The target is a plasmid stabilization protein from Flavobacteriaceae. Its site is a helical surface where hydrophobic side chains lie among polar and charged ones, and the binder is a nanobody (VHH).

Target sequence: MVREIIWTNNAEADLNFCFSEFLEHCESLDVTKRIFIEIYNSVSILATNAEIYKLDLLKKNNKGNIRFFEKHSYRISYLIDTKFVYILRIRPSRKEPLEF

Starting nanobody: QVQLQESGGGLVQAGGSLRLSCTTSGRTTSNYDISWFRQAPGEEREFVGAILWIGGFRYYADSVKGRFTISRDNAKNTFYLQMNSLKTEDTAVYYCAASDPDASPNDESSPLYWGQGTQVTVSS

Computed backbone of the complex, before any changes:
Amino acid sequence: MVREIIWTNNAEADLNFCFSEFLEHCESLDVTKRIFIEIYNSVSILATNAEIYKLDLLKKNNKGNIRFFEKHSYRISYLIDTKFVYILRIRPSRKEPLEF
Amino acid sequence: QVQLQESGGGLVQAGGSLRLSCTTSGRTTSNYDISWFRQAPGEEREFVGAILWIGGFRYYADSVKGRFTISRDNAKNTFYLQMNSLKTEDTAVYYCAASDPDASPNDESSPLYWGQGTQVTVSS
């Protein structure tokens, strides 16, 4: 089964915030672009393989449909639905979990 | 070929707001980073901000960060520059430009295509 990937407004905002923060620290647009394009593209496998990553155990009443993975030290959380995978939140791996 | 046309320039009082539009047309109207540059009389053209094709990432010059925002409307092939809290120093001709995604959109030498420009004048 192939699901459609949906970027939520919160995930898009998170990704842009992380981009800006990384760029300010790194001071290289070329490096920042490459890293964040790779993060953006990393969700594509979820269209066909949404259940390969870990459950988000910090989410109460998670019935196996909220999961996460890490890319470039960023944690990406997502929700598995019947026809869709929703990208929920993105944060640095060493930061506290964001509210969904 | 990609064609770019700016619109929305004009005269505005300091502290005011103005929205510029950049409409793109041509055979390959997607797959470009879109940048805004400006040039005041007697000065070099300077970078204002960009929106990247992949991911929609936005990047701004320090002088406008927090006051200007870039957005896009894919259905209309149009990009917007929303300018708030305008200062007299923002007076310039504003250009939109299209760059290959592999280039640096904040570099004046990177764009492949330029619009003709639209004048913004901020009075005190």

Residues are numbered sequentially along each chain, without an antibody numbering scheme. Every structure and every effect on binding here is computed by prediction, and none is measured.

At the start, the binder's CDR2 covers target L15, N16, F19, L23, K33, F36, I37 and Y40, while CDR3 reaches target L29, D30 and K33. In CDR1, binder D33 forms a salt bridge with target K33. Each mutant is made from the best nanobody so far, called the incumbent, and compared with it.

## Mutant 1: L52V and R58Q

Do L52V and R58Q reduce the binder's affinity for the target? No, predicted affinity seems steady, and the starting design remains the incumbent.

Both mutations lie in CDR2. The shorter valine keeps leucine's contact with target K33 but no longer reaches F19. Binder R58 makes a backbone hydrogen bond to target N16, whereas glutamine only grazes N16 and F19. Neither lost contact appears essential here.

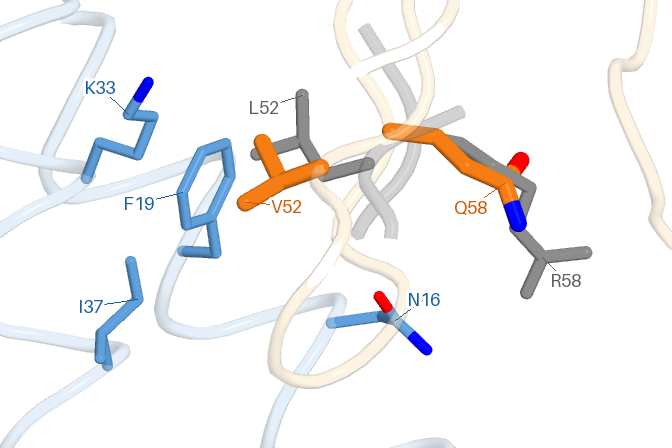
L52V and R58Q near target N16, F19, K33 and I37, with old side chains in gray, new ones in orange and target residues in blue. Only one of the repeated predictions is pictured each time, with dashes for its possible hydrogen bonds; the discussion ignores those that don't recur across predictions.

## Mutant 2: F57I and N106L

How does the mutant with F57I and N106L stack up against the incumbent? It falls behind in predicted binding and is dropped.

In CDR2, F57 rests against target L15, N16, F19 and F36, while N106 in CDR3 only brushes target L29. The mutant cannot be placed reliably on the target. Losing the broad aromatic ring is the likelier cause, though neither mutation is tested alone.

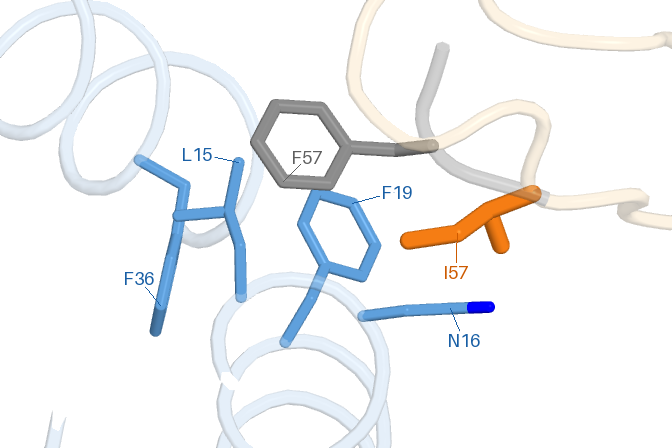
F57I beside target L15, N16, F19 and F36.

## Mutant 3: G55S

What is the net effect on binding when the incumbent takes G55S? No net effect is predicted, so glycine stays.

This CDR2 glycine skims target N16 and Y40, while serine settles against N16 and F19, and the nanobody shifts. Binder W53 gains target Y40, and binder I54 gains target F36. Binder F57 trades target L15 and F36 for L23, which binder Y59 releases. The gains and losses may simply cancel.

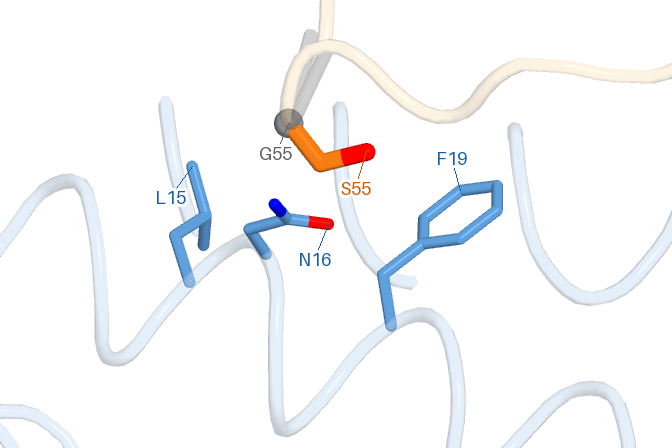
G55S near target L15, N16 and F19, with the old binder laid onto the new pose.

## Mutant 4: A103D

Weaker or stronger: the binder with A103D? Neither, by prediction, and the mutation is not kept.

With either residue, this CDR3 position hydrogen-bonds to target K33 through the backbone, which may explain its indifference to the swap. The added negative charge forms no salt bridge with the lysine.

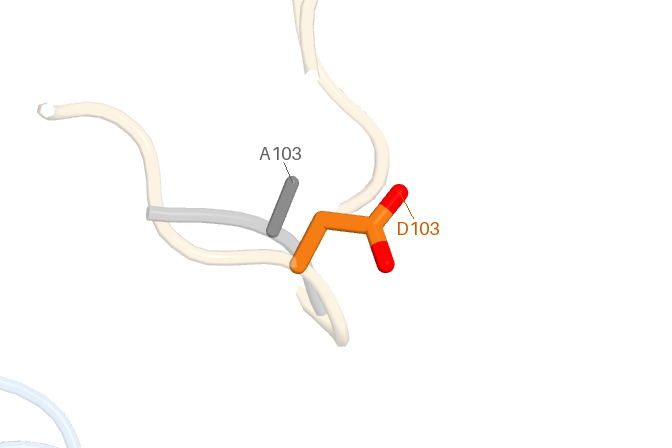
A103D, with no target residue close enough to be drawn.

## Mutant 5: F57Y

Gain, loss or no change from F57Y? A predicted gain, and this mutant becomes the incumbent.

The nanobody shifts, and the ring leaves target L15, N16 and F36 to lie against F19, L23 and L29. Binder W53 now meets target I37 and Y40, and binder L52 exchanges target F19 for L29. Binder Y59 loses its packing against target L23, as does binder P105 against target L29.

Tyrosine adds only a hydroxyl, and no hydrogen bond is seen for it. The benefit may therefore come from the way the whole loop reseats.

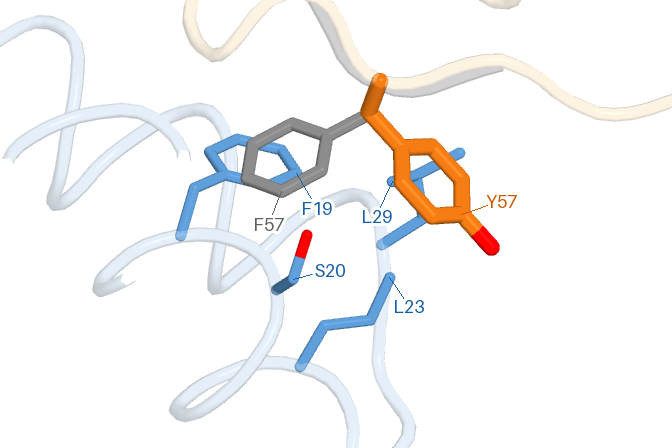
F57Y near target F19, S20, L23 and L29, with the old binder laid onto the new pose.

## Mutant 6: G55Q and A103W

Do G55Q and A103W reduce the binder's affinity? Yes, predicted affinity seems to fall sharply, and the incumbent stands.

Binder G55 lies just within reach of target N16 and F19, and binder A103 makes its backbone hydrogen bond to target K33. With both enlarged, no dependable complex emerges. Glutamine may crowd the target helix, or tryptophan may disturb CDR3.

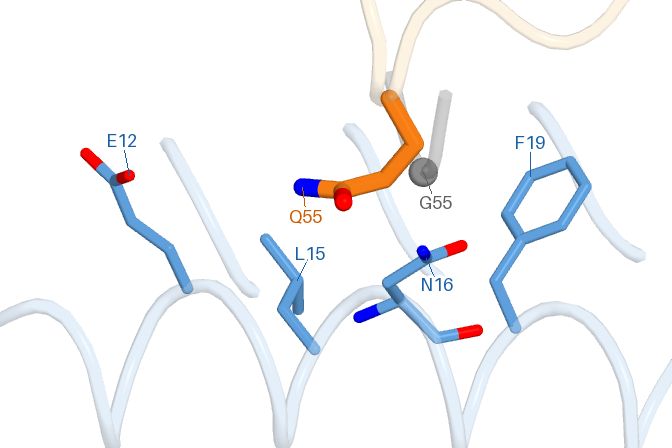
G55Q beside target E12, L15, N16 and F19.

## Mutant 7: G55R and G56Y

How does the mutant with G55R and G56Y compare with the incumbent? It is far behind in modelled binding and is discarded.

Both CDR2 glycines lightly touch target N16, and the first also brushes F19. The mutant's placement is uncertain. Two bulky side chains may not fit so near the helix, and replacing glycines can also restrict the shapes a loop adopts.

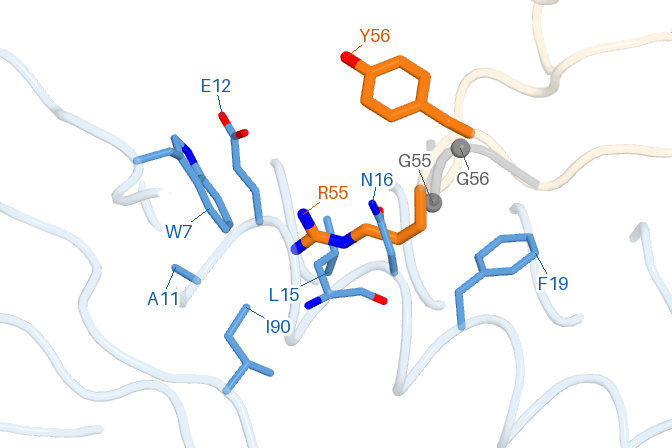
G55R and G56Y laid onto the earlier design's pose, near target residues including E12, L15, N16 and F19.

## Mutant 8: L52V and P101M

What is the net effect of adding L52V and P101M? A net loss in predicted binding, so neither carries forward.

Binder V52 holds target K33 but gives up L29. In CDR3, M101 keeps the backbone hydrogen bond to target K33 and reaches I37, while binder W53 loses that same isoleucine. Methionine may displace the tryptophan, or the loop may miss proline's rigidity, but a cost from valine cannot be excluded.

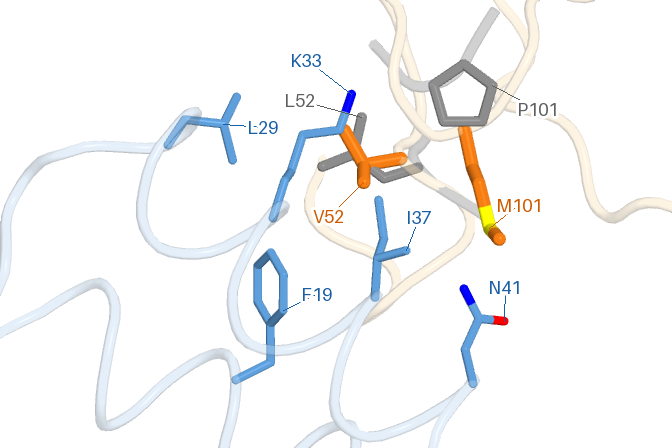
L52V and P101M among target F19, L29, K33, I37 and N41.

## Mutant 9: W53L

Weaker or stronger: the binder with W53L? Weaker, as computed, so tryptophan stays.

In CDR2, W53 spans target I37 and Y40. Leucine makes no consistent contact, and neighboring binder L52 also loses target L29. Hydrophobic character alone seems insufficient here, and the reach of the large flat ring probably matters.

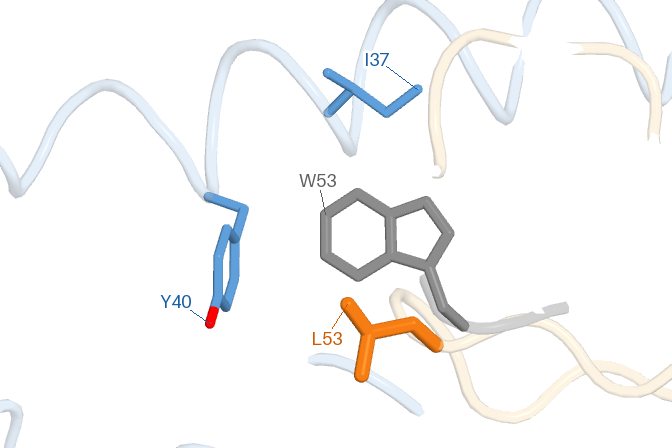
W53L beside target I37 and Y40.

## Mutant 10: L52D and Y59F

Gain, loss or no change from L52D and Y59F? A large predicted loss, which leaves the incumbent in place.

Both CDR2 residues lean on target L29, and binder L52 also meets target K33. The mutant finds no convincing position. Burying aspartate's charge among nonpolar groups is a plausible penalty even with a lysine nearby, although removing the tyrosine hydroxyl may contribute.

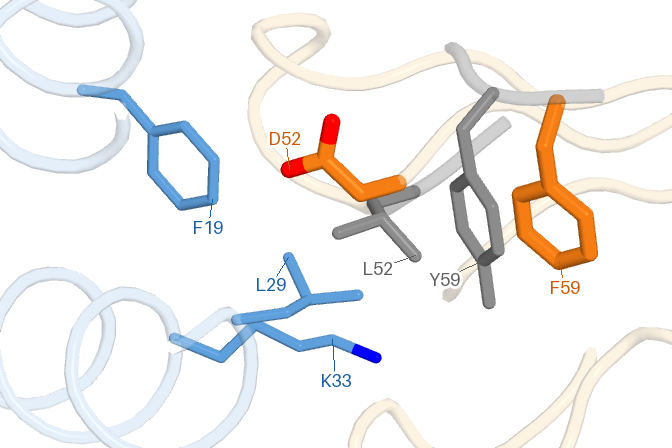
L52D and Y59F near target F19, L29 and K33.

## Mutant 11: L52V and G55A

Do L52V and G55A reduce the binder's affinity? No, predicted affinity seems to increase, and both join F57Y in the incumbent.

Valine again keeps target K33 and loses L29. Where glycine only skimmed the surface, binder A55 nestles against target L15 and F19 and makes a backbone hydrogen bond to N16. Its methyl group plausibly fills a small gap. The contacts point to alanine as the source of the gain, but it is not tested without valine.

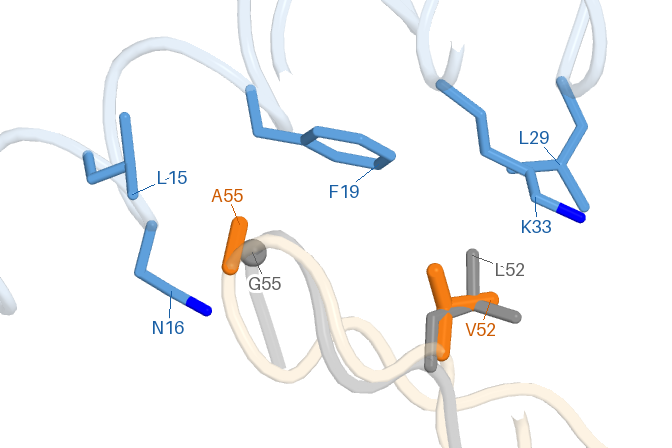
G55A and L52V near target L15, N16, F19, L29 and K33.

## Mutant 12: D33R and A55I

How does the mutant with D33R and A55I stack up against the incumbent? It trails far behind in predicted binding and is set aside.

No trustworthy arrangement is found. Arginine replaces the acidic partner of target K33 with a like charge, and isoleucine brings a branched side chain to alanine's spot beside target L15, N16 and F19. Repulsion, crowding or both could be responsible.

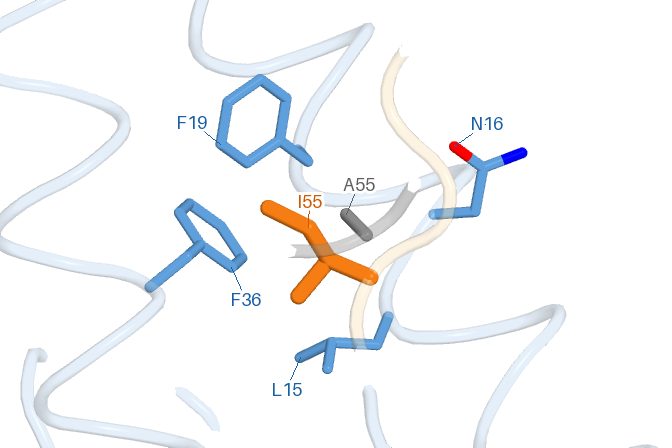
A55I beside target L15, N16, F19 and F36.

## Mutant 13: D33Y

What is the net effect of D33Y alone? A large net loss in computed binding, so aspartate stays.

Tyrosine cannot form the salt bridge to target K33, and the nanobody no longer docks reliably. This single mutation shows that the CDR1 position matters, probably through its charge, although the ring's bulk may also hurt.

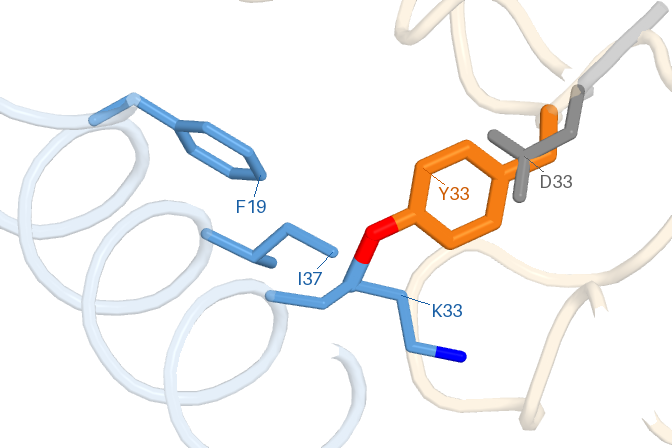
D33Y near target F19, K33 and I37.

## Mutant 14: G56A and Y57Q

Weaker or stronger: the binder with G56A and Y57Q? Much weaker in the prediction, and the incumbent holds.

Binder A56 grazes target N16 just as glycine does. Binder Q57 keeps target F19 and adds packing and a hydrogen bond with S20, but loses L23 and L29. In CDR3, S104 gains a hydrogen bond to target D30, and binder P105 meets target L29. These additions apparently cannot replace an aromatic ring on the hydrophobic patch, though alanine could also strain the loop.

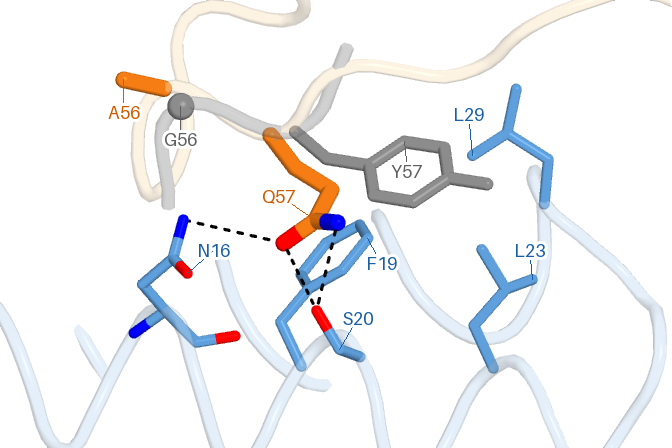
Y57Q and G56A near target N16, F19, S20, L23 and L29.

## Mutant 15: G56N and P105V

Gain, loss or no change from G56N and P105V? A gain in modelled binding, and both enter the incumbent.

Neither new residue does much directly. Binder N56 only brushes target N16, like glycine, and V105 in CDR3 adds a faint touch on target L29 to proline's on K33. Elsewhere, binder Y57 trades target L29 for S20, and binder S104 hydrogen-bonds to target D30. The loops may settle more favorably, but the contacts do not clearly explain the gain.

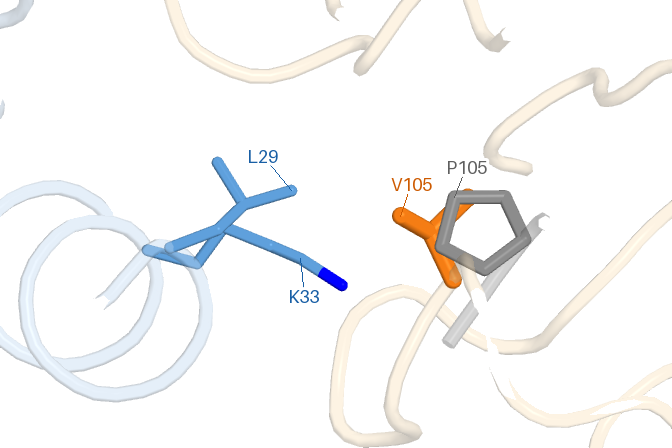
P105V beside target L29 and K33.

## Mutant 16: D33Y and Y57W

Do D33Y and Y57W reduce the binder's affinity? Yes, predicted affinity seems to drop steeply, and neither is kept.

The mutations remove the salt bridge to target K33 and enlarge the ring lying on target F19, S20 and L23. The resulting complex is too uncertain to interpret. D33Y was already very costly alone, so this says little about tryptophan.

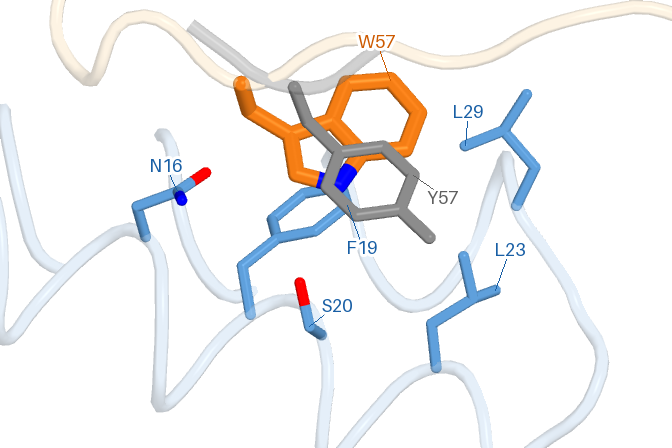
Y57W near target N16, F19, S20, L23 and L29.

## Mutant 17: I54Q

How does the I54Q mutant compare with the incumbent? It is far behind in predicted binding, so isoleucine stays.

In CDR2, I54 sits among target F19, K33, F36, I37 and Y40, and glutamine retains only I37 and Y40. Binder A55 also loses target L15. Binder V52 and Y59 pick up target F19 and L23 respectively, and binder N56 gains a backbone hydrogen bond to target N16. These gains seem unable to offset a polar amide at the hydrophobic center of the site.

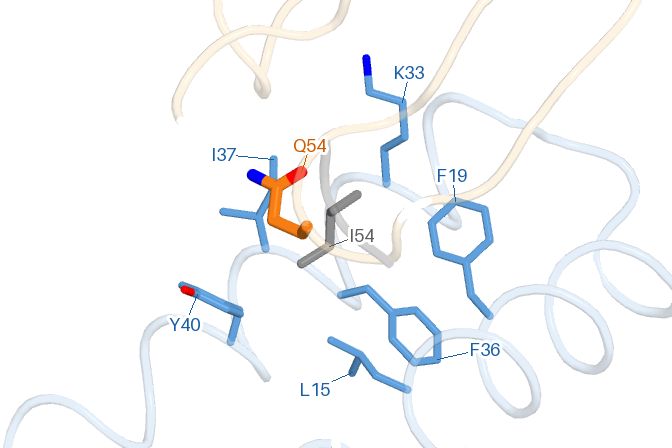
I54Q among target L15, F19, K33, F36, I37 and Y40.

## What the target wants

The best design overall is mutant 15, which carries L52V, G55A, G56N, F57Y and P105V. Its predicted binding is far better than that of the starting design, and its modelled interface is moderately confident.

Final nanobody: QVQLQESGGGLVQAGGSLRLSCTTSGRTTSNYDISWFRQAPGEEREFVGAIVWIANYRYYADSVKGRFTISRDNAKNTFYLQMNSLKTEDTAVYYCAASDPDASVNDESSPLYWGQGTQVTVSS

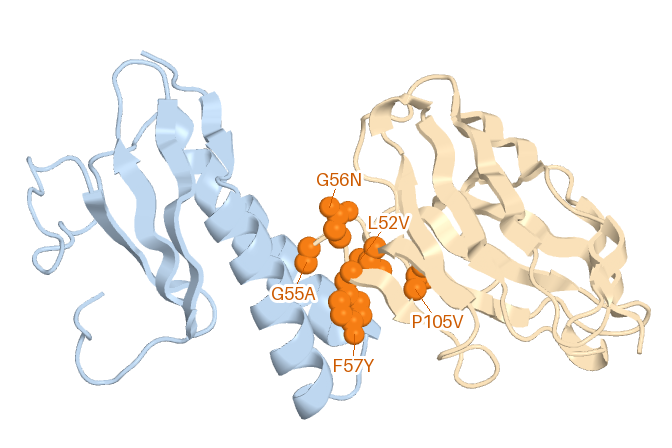
The final complex, with the target in pale blue, the binder in pale orange and side chains that differ from the start as orange spheres.

The predictions favor a largely hydrophobic CDR2 fitted closely to the target's helices. Binder I54 occupies the center, between target F19 and the F36, I37 and Y40 patch, with the large ring of binder W53 alongside. Tyrosine is the preferred residue tried at binder position 57, where it covers target F19, S20 and L23. Binder position 55 seems to need a small side chain: alanine features in a gain, serine is neutral in the starting design, and larger residues appear only in paired mutations that fare badly. Leucine and valine both serve at binder position 52.

Around this core, the predictions favor holding target K33 with an aspartate at binder position 33 and backbone hydrogen bonds from binder P101 and A103, while binder S104 pairs with target D30. Binder N56 and V105 help as a pair, for uncertain reasons.

They argue against replacing the binder's acid at 33, shrinking its tryptophan at 53 or making 54 polar. With less certainty, because the evidence comes from paired mutations, they also disfavor a negative charge at binder position 52, bulk at 55 and loss of the aromatic ring at 57.